Substitution analysis of a minibinder against 16S rRNA aminocarboxypropyltransferase

The target is the 16S rRNA aminocarboxypropyltransferase of Candidatus Thermoplasmatota, or possibly one domain of it. The site consists mostly of loops, with an adjoining helix, and mixes hydrophobic side chains with charged ones, many of them lysines. All structures and effects on binding described here are computed predictions rather than measurements.

Target sequence: MKLIIYHTNEDDPKKCSARKLQKFGFAKLETNLKKIPKGTIILSPFEEKSISKEDLDIALRYGITVVDCSWKTAESCFKFLDKNYNKRALPFVVAANPVNYGKPFKLSTLEAFATALFIFDEIEHAKKILNLYKWGPHFLELNKEPLEDYRKAKNSNEVINIMRHYI

Starting binder, 77 residues: MIEEKIKELLYELVESEVKEKGKSEEFKEKMKKFIEKALEMTMDEVIDEVNNNEELKDFFSPGFFSLINYYLVFLKQ

Predicted structure:
Amino acid sequence: MKLIIYHTNEDDPKKCSARKLQKFGFAKLETNLKKIPKGTIILSPFEEKSISKEDLDIALRYGITVVDCSWKTAESCFKFLDKNYNKRALPFVVAANPVNYGKPFKLSTLEAFATALFIFDEIEHAKKILNLYKWGPHFLELNKEPLEDYRKAKNSNEVINIMRHYI
Amino acid sequence: MIEEKIKELLYELVESEVKEKGKSEEFKEKMKKFIEKALEMTMDEVIDEVNNNEELKDFFSPGFFSLINYYLVFLKQ
């Protein structure tokens, strides 16, 4: 499954996990919007649909894209992309990265990809990328119960209903 | 009940960010007051309010918006 990082501007430093994913060949960094596969899944906080198993065929064909840009431009970036792409919110998970440990939704790029991969049954792929950091494998343990339930869900509505149990 | 839990999580995130960024208690209360207003808006209105206020834009990260979006879009409807 292809993992793509869209970097919109060099004014802000890349997140450490995004840089490491690219360096080790686990994700492709793109700065040119024309190179982002049309139909890709974009992980975005502003969506009415959650990522779920119903998106698997889209993910297999067009990959999963995380936008790595400064917050000051993130809102404009996500609105600009919405016509040609499949945008999805992530379900409720808590961060394992040391900076935001235990905080809901304060995920690194690595954790965002790992969540999507896990939901798509790409569990060995998720584990492989998480091993880039000592703290990485703990993400799956910290979120074990909700991630297993999300992975079993058939569609966005089921994922959304599951989230109610974990908040 | 779940709505109150979301509000508590948002306040905890505000307190955490205030501490990390060295902001005042007055600033913290201002941000909590914004959260109370935001939970009565649409998500588009929240985005517009933040984009028109540099103080809000500098303080609020995508993690806040994921939780606000969860409340406004997934729970409240």

The binder's fifth helix initially lays Pro62, Phe65 and Asn69 across target Pro45, Phe46 and Trp71, while its Tyr70 and Phe74 meet the region around target Met163. Polar binder residues pair with target Lys72, Lys103 and Lys106. Substitutions always refer to the binder, and each mutant is built on and compared with the baseline, the best design up to that point.

The mutant combining p.Asn69Arg and p.Phe74Tyr ranks far worse. In the baseline, binder Asn69 hydrogen-bonds to the backbone of target Pro45 and Glu47, and binder Phe74 rests against target Glu48, Ile160 and Met163. Both replacements are larger and may crowd the site, but the mutant cannot be placed reliably, and their effects cannot be separated.

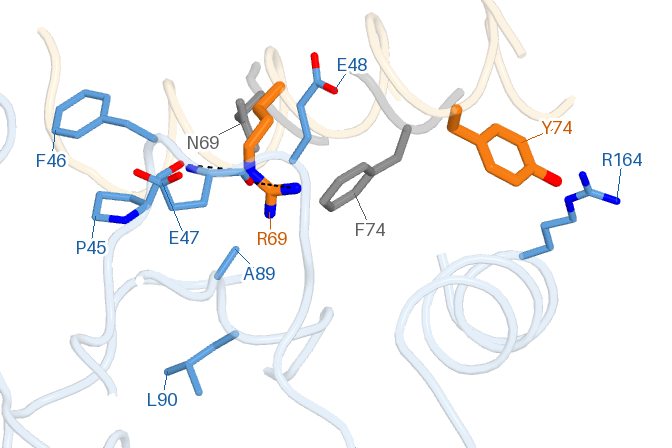
Substitutions p.Asn69Arg and p.Phe74Tyr, with old side chains in gray, new ones in orange, and target Pro45, Glu47, Glu48 and Arg164 in blue. Throughout, dashed lines are the polar contacts of just the one model drawn; only those that persist from model to model count as bonds in the text.

Pairing p.Ser16Asn with p.Ile47Lys is predicted to be severely damaging. Binder Ser16 originally hydrogen-bonds to target Lys103, while binder Ile47 lies against target Phe46 and Glu75. No dependable arrangement emerges for the mutant, so its contacts cannot show which change is responsible.

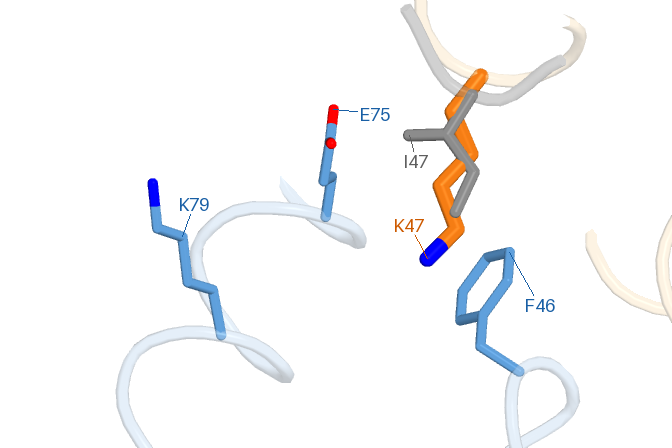
Substitution p.Ile47Lys with target Phe46, Glu75 and Lys79.

On its own, p.Tyr70Glu is expected to hurt greatly. Binder Tyr70 covers target Met163 and Ile167 and hydrogen-bonds to the backbone of target Arg164. Although the mutant's position on the target is uncertain, a likely explanation is that glutamate lacks the ring's broad nonpolar face and brings a charge that is costly to bury.

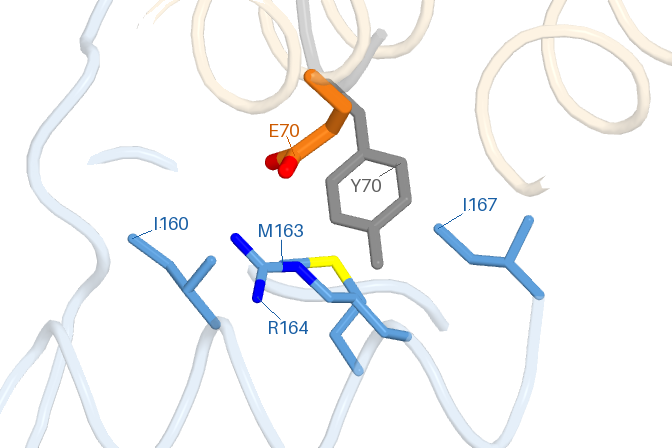
Substitution p.Tyr70Glu beside target Ile160, Met163, Arg164 and Ile167.

The substitution p.Glu54Gln is predicted to be harmless, ranking about level with the baseline. Binder Glu54 forms a salt bridge with target Lys72, whereas the neutral glutamine finds no lasting partner, and binder Asp58 also loses its bridge to that lysine. These charge pairs therefore seem to contribute little. The substitution is not retained.

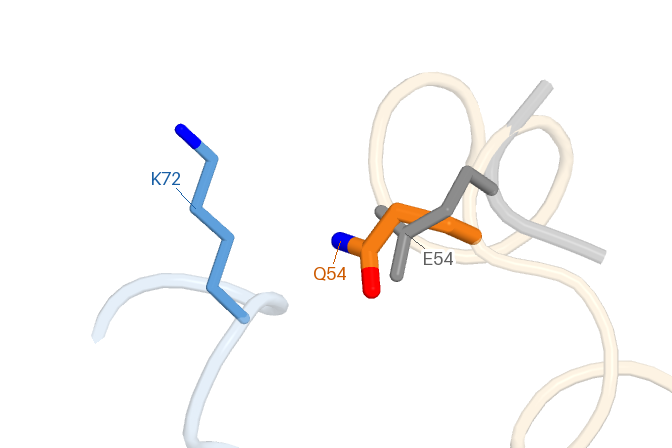
Substitution p.Glu54Gln and target Lys72.

A mutant carrying p.Val50Tyr and p.Gly63Tyr is inferior by the score. Binder Val50 only grazes target Trp71, as binder Gly63 does target Phe105 and Lys106. Such light contact need not mean there is room for an aromatic ring, though crowding remains a conjecture because the mutant complex is not modelled with confidence.

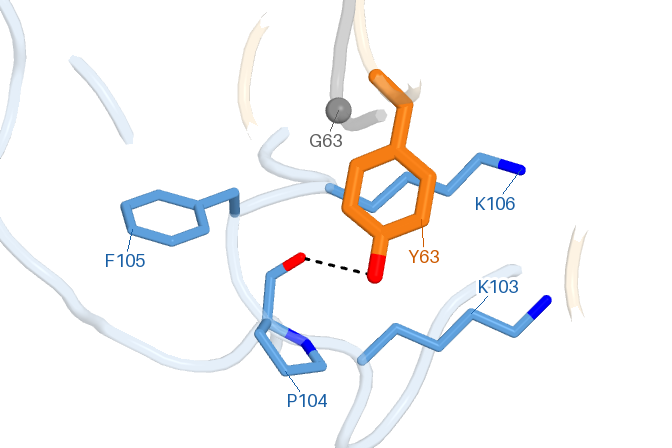
Substitution p.Gly63Tyr beside target Lys103, Pro104, Phe105 and Lys106.

Combining p.Gly63Tyr with p.Phe74Gln also ranks worse. A ring again replaces the glycine next to target Phe105, and a polar amide replaces the phenylalanine that meets target Ile160 and Met163. The new contacts cannot be assigned reliably. Suspicion falls on binder Tyr63, shared with the preceding mutant, but neither pair isolates it.

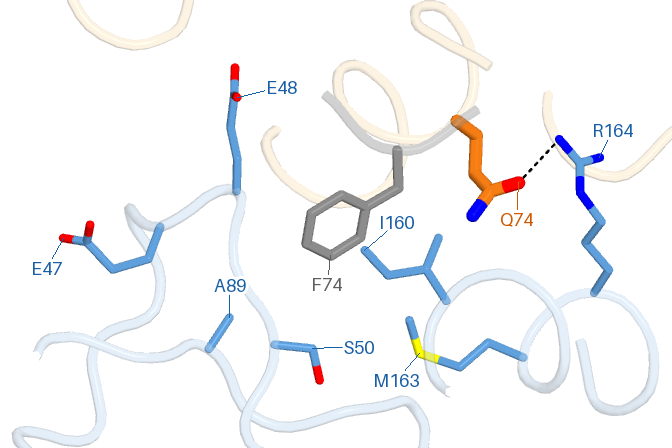
Substitution p.Phe74Gln among target Glu48, Ile160, Met163 and Arg164.

The substitution p.Ser61Asp is predicted to be advantageous. Binder Ser61, in the loop preceding the fifth helix, hydrogen-bonds to target Lys106; aspartate instead lies against that lysine and forms a salt bridge. A short acidic side chain plausibly adds electrostatic attraction where the geometry already suits a polar contact. This mutant replaces the starting design as the baseline.

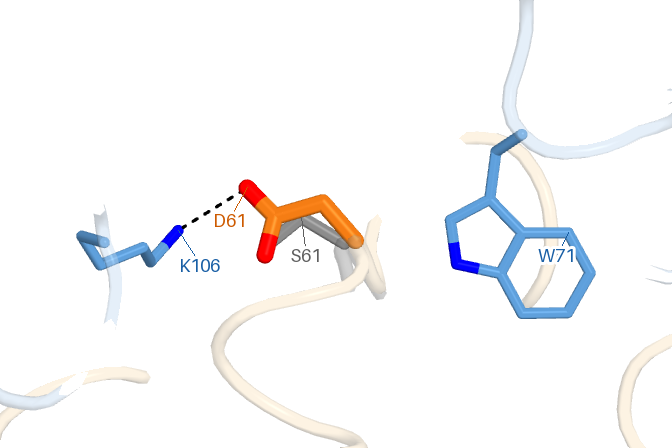
Substitution p.Ser61Asp with target Trp71 and Lys106.

With p.Val50Trp, the design ranks neither better nor worse. Tryptophan in the third helix settles against target Trp71, which valine scarcely reaches, and binder Lys57 gains a hydrogen bond to the backbone of target Lys72. Binder Asn51, however, loses its hydrogen bond to target Glu75. Gains and losses may cancel, and valine stays.

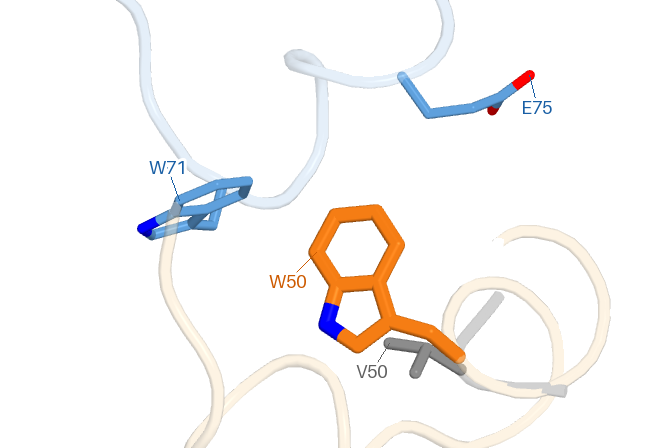
Substitution p.Val50Trp near target Trp71 and Glu75.

The p.Lys21Met mutant is superior by the score and becomes the baseline. Neither lysine nor methionine at this position in the first helix makes a persistent contact with the target. Elsewhere, binder Phe65 gains contact with target Pro45. An indirect effect on the binder's fold or seating is possible, but the contacts do not establish a cause.

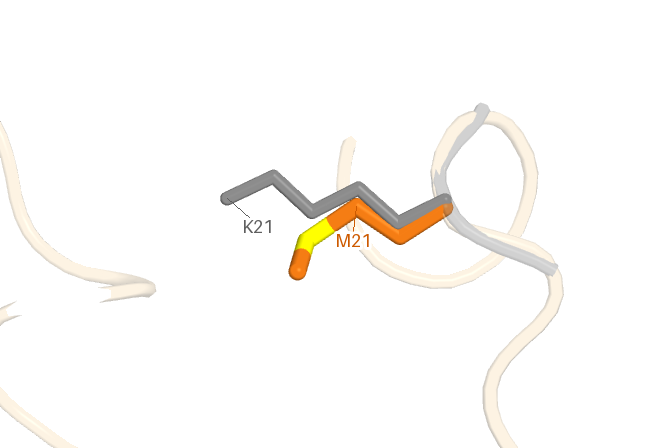
Substitution p.Lys21Met, with no target residue near enough to be drawn.

Together, p.Ser16Asn and p.Asp61Asn are predicted to be very harmful. Binder Asn16 touches target Lys103 without the serine's hydrogen bond, and binder Asn61 gives up the salt bridge to target Lys106. Binder Glu17 also loses its bridge to target Lys103, and binder Phe74 parts from target Lys49 and Ser50. Poorer pairing with the lysine-bearing loop would fit the earlier gain from aspartate, although either substitution could contribute.

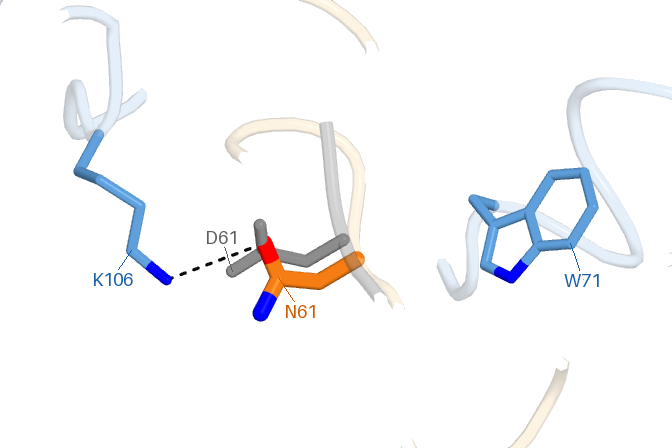
Substitution p.Asp61Asn with target Trp71 and Lys106.

The exchange p.Lys57Arg is predicted to be tolerated, without a gain, and is not kept. Binder Lys57 lies along target Lys72 and hydrogen-bonds to its backbone, whereas arginine only brushes target Lys72 and Ala74. Binder Asp58 loses its salt bridge to the same lysine, while binder Leu75 gains a backbone hydrogen bond to target Arg164. Contacts around target Lys72 again appear to matter little.

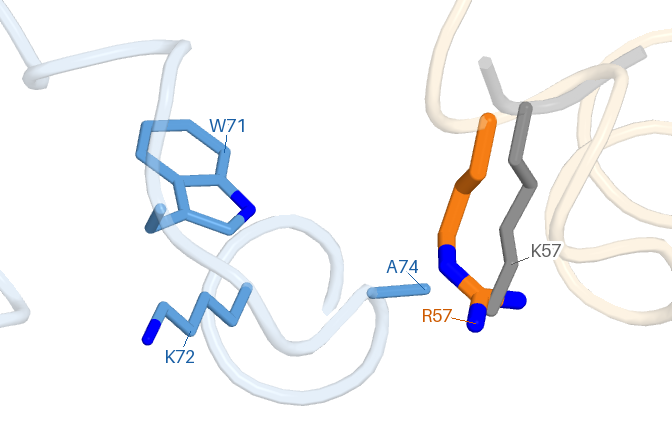
Substitution p.Lys57Arg near target Trp71, Lys72 and Ala74.

Introducing p.Ile47Lys with p.Tyr70Trp is expected to help, and both enter the baseline. Binder Lys47 preserves the isoleucine's contact with target Phe46, presumably through its aliphatic stem. Where tyrosine meets target Met163, Arg164 and Ile167, binder Trp70 nestles among target Ser50, Ala89, Phe105, Ile160 and Met163 and hydrogen-bonds to the backbone of target Leu90. The indole's larger surface and NH donor seem suited to this mostly nonpolar pocket, but neither substitution is tested alone. Binder Ser16 loses its hydrogen bond to target Lys103, suggesting that this bond is dispensable.

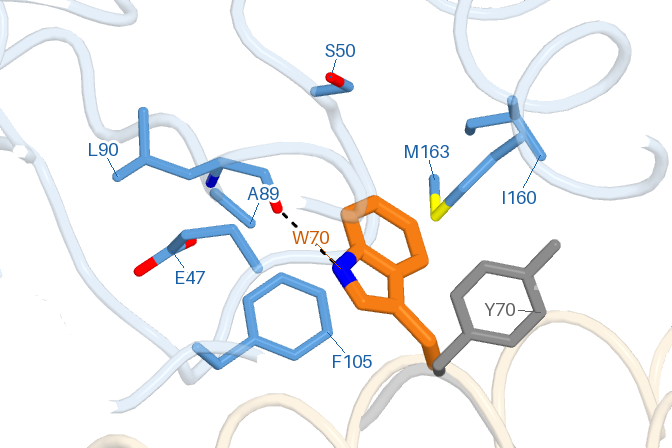
Substitution p.Tyr70Trp among target Ser50, Ala89, Leu90, Phe105, Ile160 and Met163.

The mutant with p.Pro62Gly and p.Gly63Ala is far inferior by the score. At the start of the fifth helix, binder Pro62 sits against target Trp71, which glycine hardly reaches, while binder Ala63 makes fuller contact with target Phe105 and Lys106. Binder Asp61 fits less closely against target Lys106, and binder Trp70 shifts from target Ala89 toward Pro91. Exchanging a rigid ring for a flexible residue may unsettle the helix, though this pair alone cannot assign the cause.

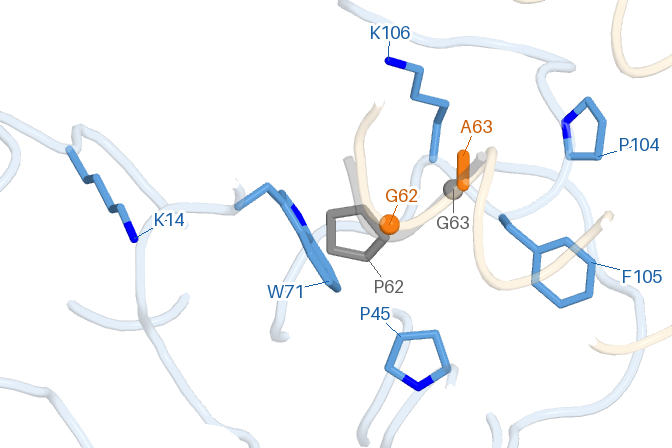
Substitutions p.Pro62Gly and p.Gly63Ala with target Pro45, Trp71, Phe105 and Lys106.

Taken alone, p.Gly63Ala is predicted to be harmless but brings no clear benefit, so glycine remains. The added methyl group meets target Phe105 and Lys106, which glycine only skims. The preceding loss thus points to removal of binder Pro62, either by itself or in combination with the alanine.

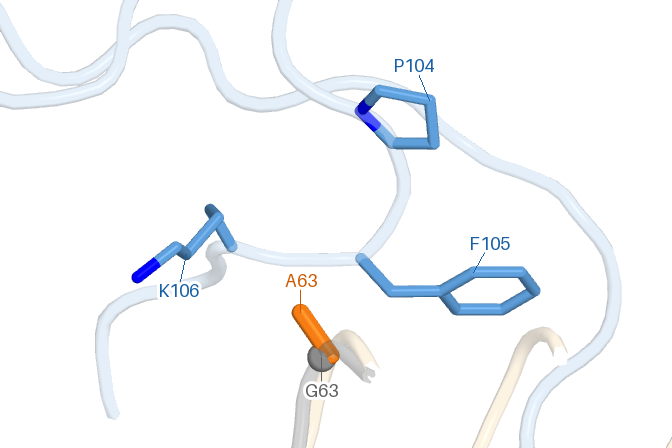
Substitution p.Gly63Ala beside target Pro104, Phe105 and Lys106.

The combination of p.Asn69Tyr and p.Lys76Asn ranks far worse. Binder Tyr69 loses the asparagine's contact with target Pro45 but still meets target Phe46 and hydrogen-bonds to the backbone of target Glu47 and now Glu48. Binder Asn76 makes no stable contact, forfeiting the lysine's salt bridge to target Glu48, and binder Val73 also leaves that glutamate. The lost charge pair, the bulky ring or both may be responsible.

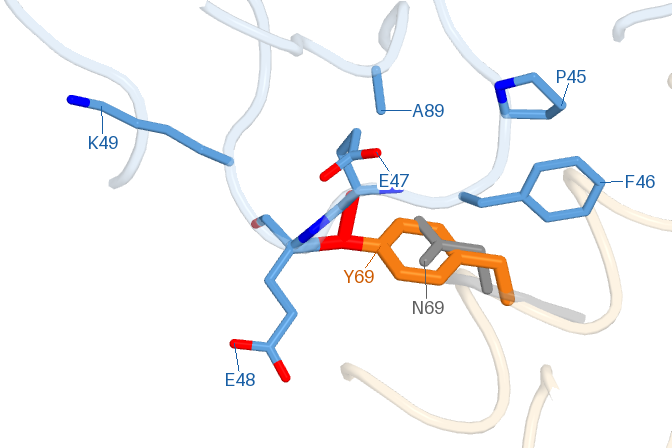
Substitution p.Asn69Tyr along target Pro45, Phe46, Glu47 and Glu48.

A mutant bearing p.Glu17Gln and p.Asn69Lys ranks about the same as the baseline and is not adopted. Binder Gln17 trades salt bridges with target Lys103 and Lys106 for a hydrogen bond to the latter. Binder Lys69 keeps the contact with target Phe46 and the bond to the backbone of target Glu47, adding a bond to that of target Pro45. The substitutions may each be neutral or may offset one another.

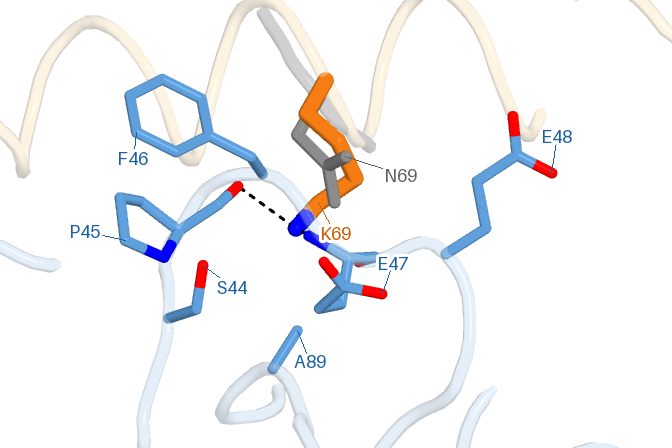
Substitution p.Asn69Lys with target Pro45, Phe46, Glu47 and Glu48.

By itself, p.Asn69Asp is expected to hurt, and the baseline stands. Aspartate still lies against target Pro45 and Phe46, but the hydrogen bond to the backbone of target Glu47 disappears. Since the side chains are similar in size, the likely causes are loss of the amide donor and a new negative charge near target Glu47 and Glu48.

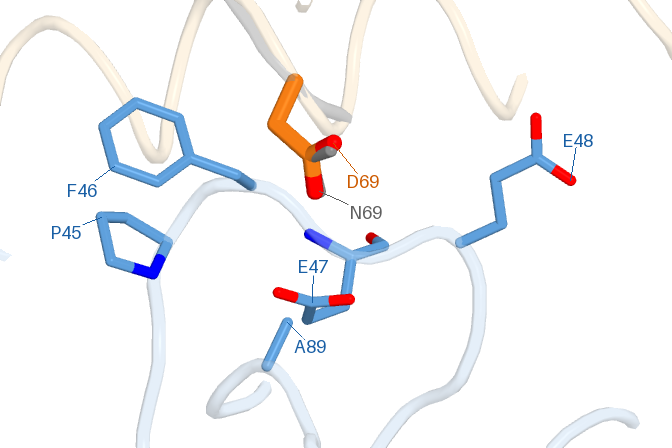
Substitution p.Asn69Asp beside target Pro45, Phe46, Glu47 and Glu48.

The best design overall carries p.Lys21Met, p.Ile47Lys, p.Ser61Asp and p.Tyr70Trp. It ranks far better than the starting binder, and its interface is predicted with confidence.

Final binder: MIEEKIKELLYELVESEVKEMGKSEEFKEKMKKFIEKALEMTMDEVKDEVNNNEELKDFFDPGFFSLINWYLVFLKQ

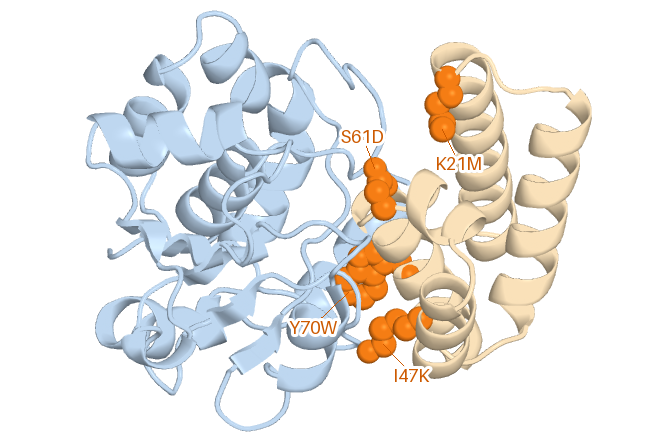
The whole final complex, with the target in pale blue, the binder in pale orange, and side chains that differ from the start as orange spheres.

The predictions favor an interface carried by the binder's fifth helix. Position 70 suits a large aromatic residue, with tryptophan reaching the pocket lined by target Ala89, Phe105, Ile160 and Met163. Proline is favored at position 62, against target Trp71, and a hydrogen-bond donor such as asparagine, or possibly lysine, at position 69, facing the backbone of target Glu47. Binder Phe65 and Phe74 supply further nonpolar contact, although their individual contributions are untested, and position 63 accepts glycine or alanine.

Around this core, the predictions favor complementary charge, most clearly binder Asp61 opposite target Lys106. The best design also keeps binder Glu17 and Glu20 toward target Lys103, binder Lys76 toward target Glu48, and binder Lys47 against target Phe46. Methionine is favored at binder position 21 for reasons that remain unclear, while the changes tried at positions 54 and 57 make little difference. The predictions argue against acidic residues at binder positions 69 and 70 and against glycine at 62. On the weaker evidence of paired substitutions, they also discourage tyrosine at 63, arginine or tyrosine at 69, more polar residues at 74, and asparagine at 16, 61 or 76.